The target is a DUF4406 domain-containing protein, or possibly one domain of it: MRIYISGKMTGLDKKEYVGKFNAAEKRLRGEGYEVINPVTVDAYGLDYEKSMAIDLILLESCDGIYMLDNWKESKGARIERNHAMSMGIIILYENQPVFQKFTDSIRSVTEKITEVAGI

The starting binder is an antibody Fv: VH: QVQLVESGPEMRKPGESLKISCKTSGYTTTFSSAAWVRQLPGKGLQWMGIISFRSGVARYHPSVQGHVTMSTDSSLTTAYLQWSSLKASDTGIYYCARLEHPLGETFFRESWGQGTLVTVSS VL: DIQLTQSPDSLAVSLGERATINCKSSQSLSDPYYDFNFLAWYQHKSGQPPKLLFFWGSLRDSGVSDRFSGSGSGTDFTLTIDNLQAEDVALYYCQHLWGDRKNFGQGTKLEIK

Predicted complex (target, then binder):
Amino acid sequence: MRIYISGKMTGLDKKEYVGKFNAAEKRLRGEGYEVINPVTVDAYGLDYEKSMAIDLILLESCDGIYMLDNWKESKGARIERNHAMSMGIIILYENQPVFQKFTDSIRSVTEKITEVAGI
Amino acid sequence: QVQLVESGPEMRKPGESLKISCKTSGYTTTFSSAAWVRQLPGKGLQWMGIISFRSGVARYHPSVQGHVTMSTDSSLTTAYLQWSSLKASDTGIYYCARLEHPLGETFFRESWGQGTLVTVSS
Amino acid sequence: DIQLTQSPDSLAVSLGERATINCKSSQSLSDPYYDFNFLAWYQHKSGQPPKLLFFWGSLRDSGVSDRFSGSGSGTDFTLTIDNLQAEDVALYYCQHLWGDRKNFGQGTKLEIK
Repeated sequence: MRIYISGKMTGLDKKEYVGKFNAAEKRLRGEGYEVINPVTVDAYGLDYEKSMAIDLILLESCDGIYMLDNWKESKGARIERNHAMSMGIIILYENQPVFQKFTDSIRSVTEKITEVAGI
Repeated sequence: QVQLVESGPEMRKPGESLKISCKTSGYTTTFSSAAWVRQLPGKGLQWMGIISFRSGVARYHPSVQGHVTMSTDSSLTTAYLQWSSLKASDTGIYYCARLEHPLGETFFRESWGQGTLVTVSS
Repeated sequence: DIQLTQSPDSLAVSLGERATINCKSSQSLSDPYYDFNFLAWYQHKSGQPPKLLFFWGSLRDSGVSDRFSGSGSGTDFTLTIDNLQAEDVALYYCQHLWGDRKNFGQGTKLEIK
């Protein structure tokens, strides 16, 4: 299961937003998820348009989007959340029991696949 | 400014294949997806699924999963909906929509095609 | 699977009056931490494609008249059309926005009395 981290970068000092995104990545990886952290894309120093282009493609490869608490203050994060909703990518929020909701969904799908496969 | 033109009406027999199209004209953004919604006779709107133009990632409603295939062309302007084996119960109107997320905007734009009538009868 | 039930199935309303259409979900569509709802409203007129009215429960799409409003939370949602006009005659649908299933309600037919 792969999760994309979404949150505010513009208007925050780099140390602050890199710290927030990396902390979220560590938390999610600790729970056994693959993580797409857009700080990697930010590090290339591309303009906003190119960065958003790459970020949205990466998001489309994910099963979930993890919204940091400051997402409403970020135009890019709001766009990503709307796109995730359109594509059927599950929306999760920082400080929610994200793993319970996402885990319950995964278990249900896994159980159905196992039953169909005759295992 | 974005216009979607769907392919014309189709008549087929059960078991035949069909591929219908939804072509975008005018200016388009690079962040778009195509959704398909159908209306069967005497029924309301039914969500069929969505496909990303850039990645080709598609997500199907379970009611059509394995029965239809969504695809896009290499120019990323045309979305396709395809059946390998039509059923009489596929008779209906098929709408495509293009969802676009202009950079710098917090909402998306949604444009619709005019609908394709598909008739499947023996 | 989330099911949506609309009420009434049809209604007739006089010009200039208020039309009210309800949508009930089998599961909550409300975000527990934010004022967002996983619900959209569509208008579908004969011979035309569907038209988006509201996104995220109550966010009006551009070009939608101020006479329309979307409200509700949890499992109960309402589309309200004030000062009904002849051009408002259509089928109206709610749609849930959770995950990839995105089911529509059965639709509500609005007519002029």

The site is largely helical, with a neighboring strand. The heavy chain faces target E49 to E60 and K75 to M87, while the light chain covers target W71, M85 and the strand from I90 to Y93. Binder residues are labelled heavy or light and numbered sequentially along each chain. Each candidate is built on the best design so far, called the template. All structures and binding effects here are model predictions, not experimental findings.

What does heavy S55T with light D100V do?

Prediction: Binding is essentially unchanged, and the template stays. In CDR-H2, heavy T55 keeps serine's hydrogen bond to target E60 and adds packing on target I57. In CDR-L3, light V100 rests on target G88, which aspartate only grazed. The extra contact brings no evident gain.

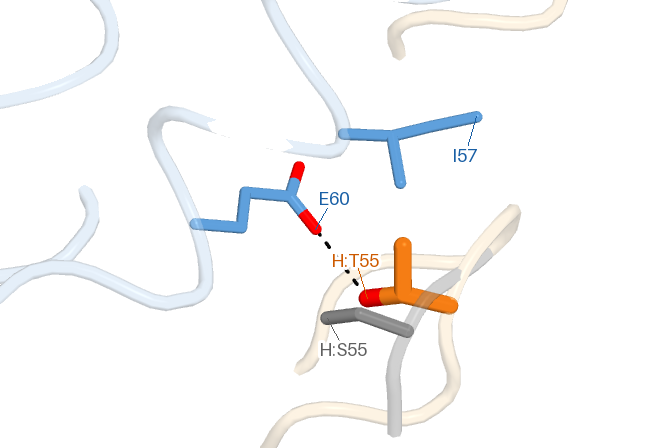
Heavy S55T beside target I57 and E60, with the old side chain gray, the new one orange and target residues blue. Throughout, dashed lines are the polar contacts of just the one model drawn; the text follows the consensus of the predictions, so the two can differ.

How does heavy G104D with light Y33Q fare?

Prediction: It comes out ahead and becomes the template. Light 33, in CDR-L1, trades packing on target Q96 for target K72 and Y93, while light Y34 loses its hydrogen bond to target W71. Heavy 104, in CDR-H3, keeps its backbone hydrogen bond to target K75. An acid may suit that positive neighbor, but no salt bridge appears, and either replacement could be responsible.

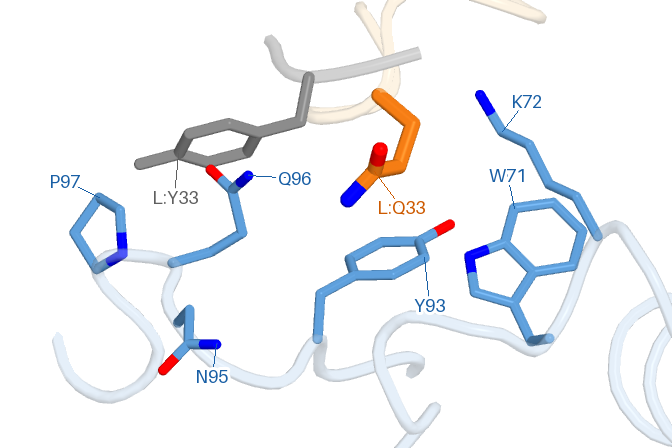
Light Y33Q with target W71, K72, Y93 and Q96.

What follows from heavy I50Y with light F36Y/K102Q?

Prediction: The candidate falls far behind, with no reliable bound structure. In the template, heavy I50 lies against target M87, light K102 hydrogen-bonds to the target M85 backbone, and light F36 grazes target R81. Tyrosine may crowd position 50, or glutamine may replace the lysine's bond poorly.

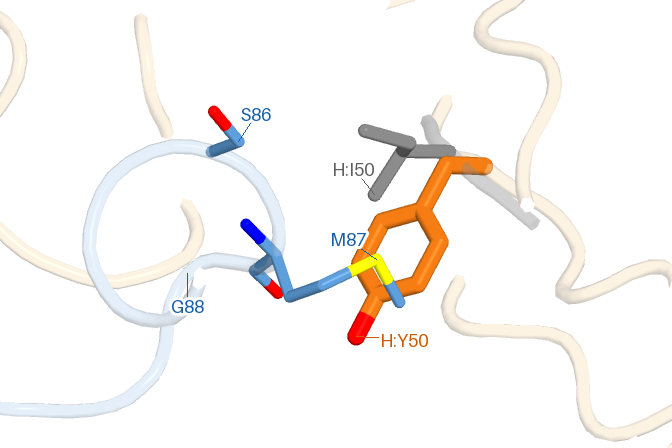
Heavy I50Y laid onto the template's pose, near target S86, M87 and G88.

What about heavy I50S with light D31H?

Prediction: These are predicted to impair binding severely, leaving the placement uncertain. Serine offers target M87 less nonpolar surface than isoleucine. Light D31 forms a salt bridge with target R81 and a hydrogen bond to target Y93, and histidine lacks its negative charge. Either loss could matter.

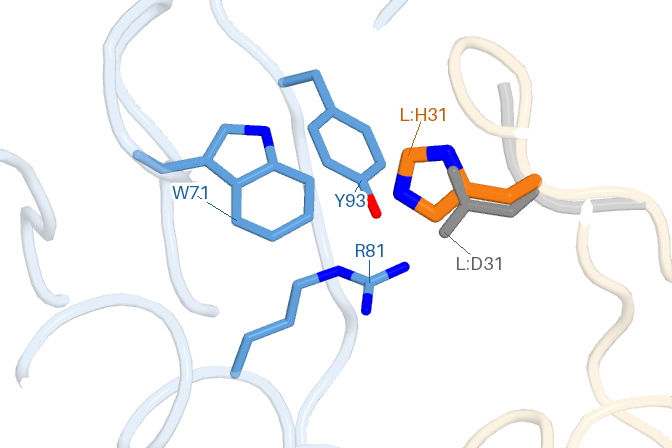
Light D31H laid onto the template's pose, near target W71, R81 and Y93.

Does light D35E/W56F change the picture?

Prediction: It comes out behind. Light E35 makes a salt bridge with target K72, where aspartate had no steady contact. In CDR-L2, however, light W56 covered target R81, N82 and M85, and phenylalanine reaches only M85. The lost coverage may outweigh the new charge pair.

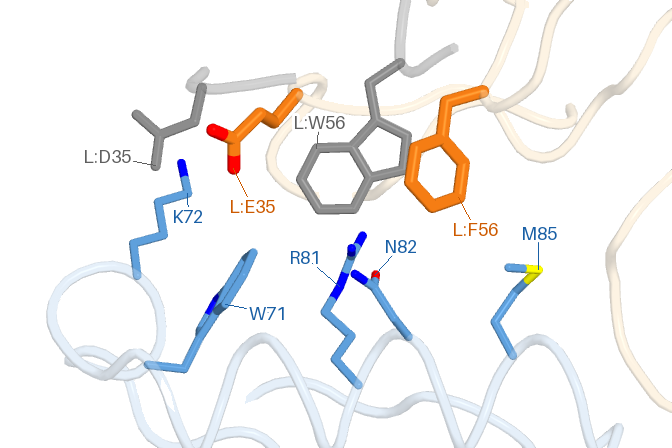
Light W56F and D35E with target K72, R81, N82 and M85.

Where does heavy R54E with light F36I/D100V land?

Prediction: The trio is predicted to improve binding and becomes the template. Light V100 again packs on target G88, and light I36 only brushes target R81 and Y93. Heavy 54 gives up packing on target I57 and puts a negative charge near target E60, normally unfavorable. These contacts do not explain the gain.

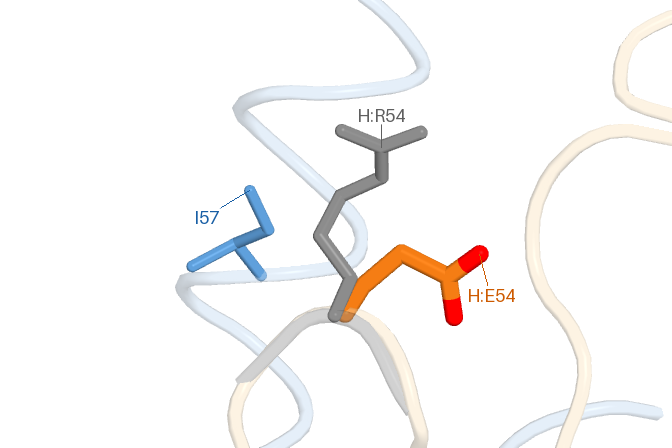
Heavy R54E beside target I57.

What happens with heavy S52V/R59E?

Prediction: The pair comes out far behind, and no dependable pose emerges. Both positions are in CDR-H2. Heavy S52 hydrogen-bonds to target E60, which valine's side chain cannot do. Heavy R59 bonds to the backbone of target E60 and C62, and glutamate cannot replace it as a donor.

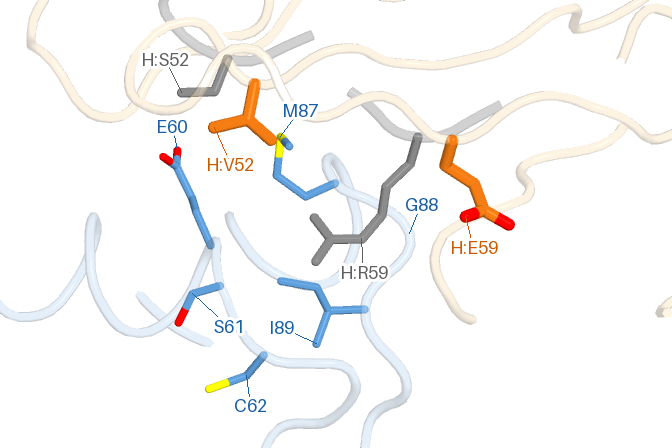
Heavy R59E and S52V laid onto the template's pose, near target E60, C62, M87 and I89.

How does heavy R59K with light L97Y compare?

Prediction: Binding is predicted to suffer greatly. Lysine keeps the backbone bond to target C62 but loses the one to E60, and packs on target M87 instead of I89. Light Y97, in CDR-L3, meets target M85 as leucine did, while heavy L103 loses target Y48 and A53. Arginine's branched tip may be needed, or the bulkier ring may shift the fit.

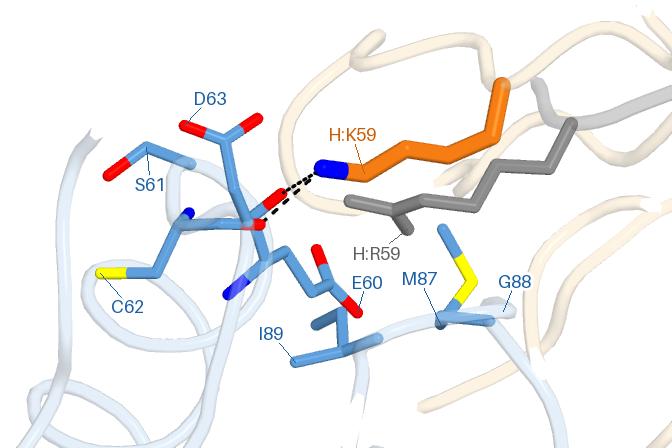
Heavy R59K with target E60, C62, M87 and I89.

What is the effect of heavy F31L/S33T?

Prediction: This candidate trails the template. In CDR-H1, heavy F31 spans target A53, L56, I57, E60 and H83, whereas leucine holds only L56. Heavy 33 barely reaches the target as either residue, and heavy H101 loses its hydrogen bond to target S86. Reduced packing along the helix is a plausible cause.

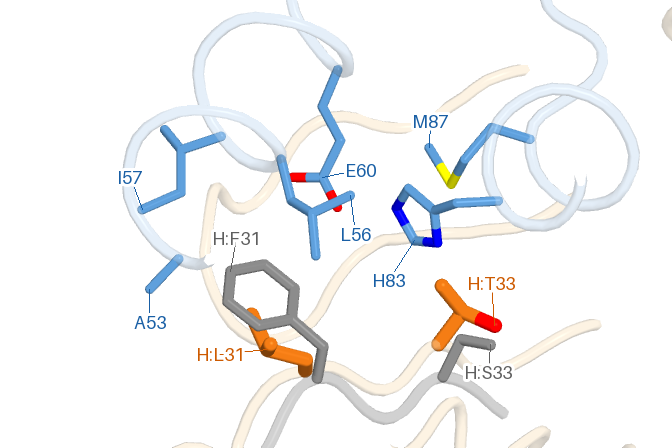
Heavy F31L and S33T with target A53, L56, I57, E60, H83 and M87.

How does heavy F31R/I50M perform?

Prediction: It finishes far behind, without a trustworthy pose. Arginine brings charge to the mostly nonpolar patch under heavy F31, and flexible methionine may fit target M87 less well than branched isoleucine. Their effects cannot be separated.

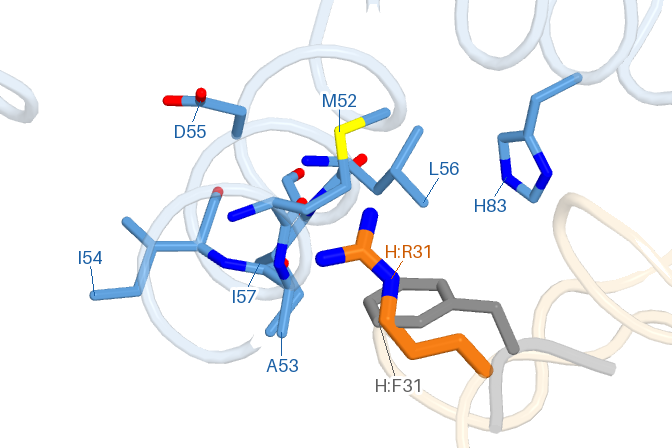
Heavy F31R laid onto the template's pose, near target A53, L56, I57 and H83.

What comes of heavy P102A with light F38Y/L97F?

Prediction: The set is predicted to impair binding sharply. Light Y38, in CDR-L1, gains a hydrogen bond to target R81 and keeps M85, but loses phenylalanine's packing on target I91 and F99. Light F97 still meets target M85. Heavy P102 only skimmed target I79, and alanine has no steady contact, though removing proline could loosen CDR-H3.

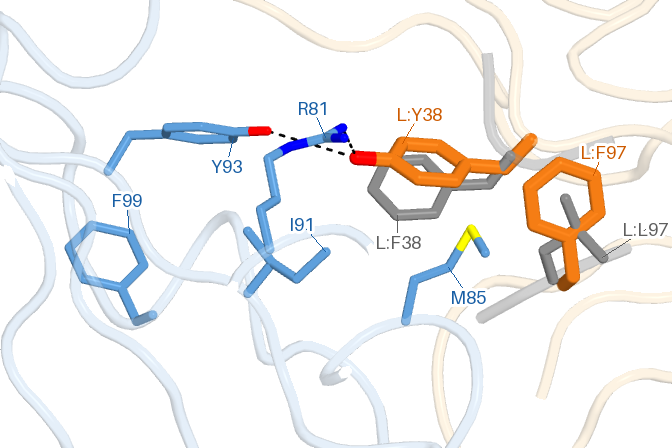
Light F38Y and L97F with target R81, M85, I91 and F99.

What does heavy S52K with light G99K yield?

Prediction: It drops far behind, and the antibody docks differently. Heavy 52 leaves target E60 and M87 and just brushes target G118 and I119. Light 99, once loosely beside target G88 and I90, makes a backbone hydrogen bond with target V116. Long lysines may not fit where these small residues sat.

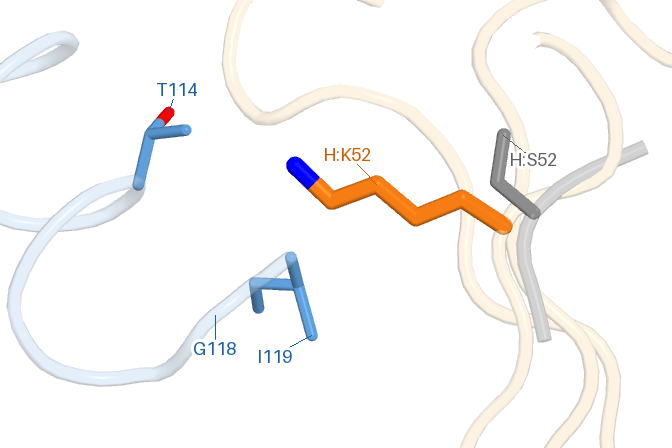
Heavy S52K, with the old binder laid onto the new pose, near target T114, G118 and I119.

How about heavy F31S with light S30T/L97F?

Prediction: A large loss of binding is predicted, with no convincing bound arrangement. Serine removes the broad ring of heavy F31, and phenylalanine enlarges the side chain facing target M85. Light S30 had hardly touched target F99, so the other two replacements seem likelier causes.

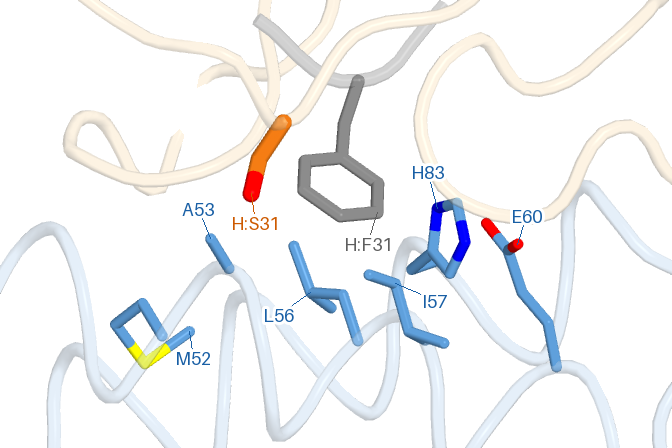
Heavy F31S with target A53, L56, I57, E60 and H83.

What results from heavy D104G with light F38Y?

Prediction: The candidate comes out well behind, by a wide margin. Restoring glycine loses the backbone bond to target K75, and neighboring heavy L103 loses target Y48 and M52. Light Y38 bonds to target R81, this time keeping its packing on M85, I91 and F99. A looser CDR-H3 or a poorly accommodated hydroxyl could be responsible.

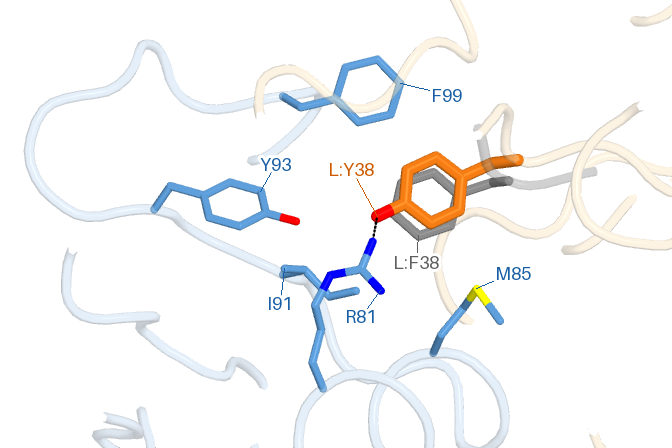
Light F38Y with target R81, M85, I91 and F99.

What does heavy V57I/L99I do?

Prediction: The pair comes out ahead and becomes the template. In CDR-H2, heavy V57 only grazed target E60 and M87, while the longer isoleucine packs on target E60 and S61. Heavy 99, in CDR-H3, barely meets target S86 either way. Fuller packing at 57 may explain the gain, although it is not tested alone.

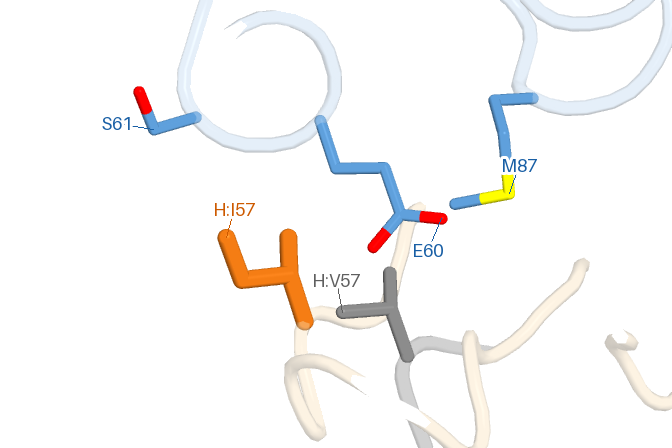
Heavy V57I with target E60, S61 and M87.

The best design overall carries heavy R54E/V57I/L99I/G104D and light Y33Q/F36I/D100V. It is predicted to bind far better than the start, with a confidently modelled interface: VH: QVQLVESGPEMRKPGESLKISCKTSGYTTTFSSAAWVRQLPGKGLQWMGIISFESGIARYHPSVQGHVTMSTDSSLTTAYLQWSSLKASDTGIYYCARIEHPLDETFFRESWGQGTLVTVSS VL: DIQLTQSPDSLAVSLGERATINCKSSQSLSDPQYDINFLAWYQHKSGQPPKLLFFWGSLRDSGVSDRFSGSGSGTDFTLTIDNLQAEDVALYYCQHLWGVRKNFGQGTKLEIK

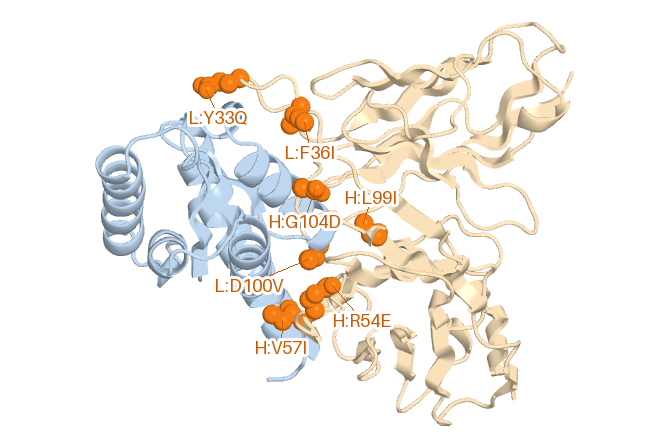
The whole final complex, with the target pale blue, the binder pale orange and side chains that differ from the start as orange spheres.

Because replacements come in groups, lessons about single positions remain inferences. The predictions favor a broad aromatic ring at heavy 31 on the target's A53 to I57 patch, and isoleucine at heavy 50 against target M87. Around target E60 they favor small hydroxyl side chains at heavy 52 and 55, isoleucine at heavy 57, and arginine at heavy 59 for the backbone bonds. Heavy H101, L103 and D104 hold CDR-H3 against the helices.

On the light chain, the predictions favor F38, W56 and L97 around target M85, K102 bonding to its backbone, and D31 bonding to target Y93. They argue against shrinking heavy 31 or light 56, enlarging heavy 52 or light 97, reversing the charge at heavy 59, and adding a hydroxyl at light 38. A new hydrogen bond or salt bridge does not ensure better predicted binding, so the existing fit is worth preserving first.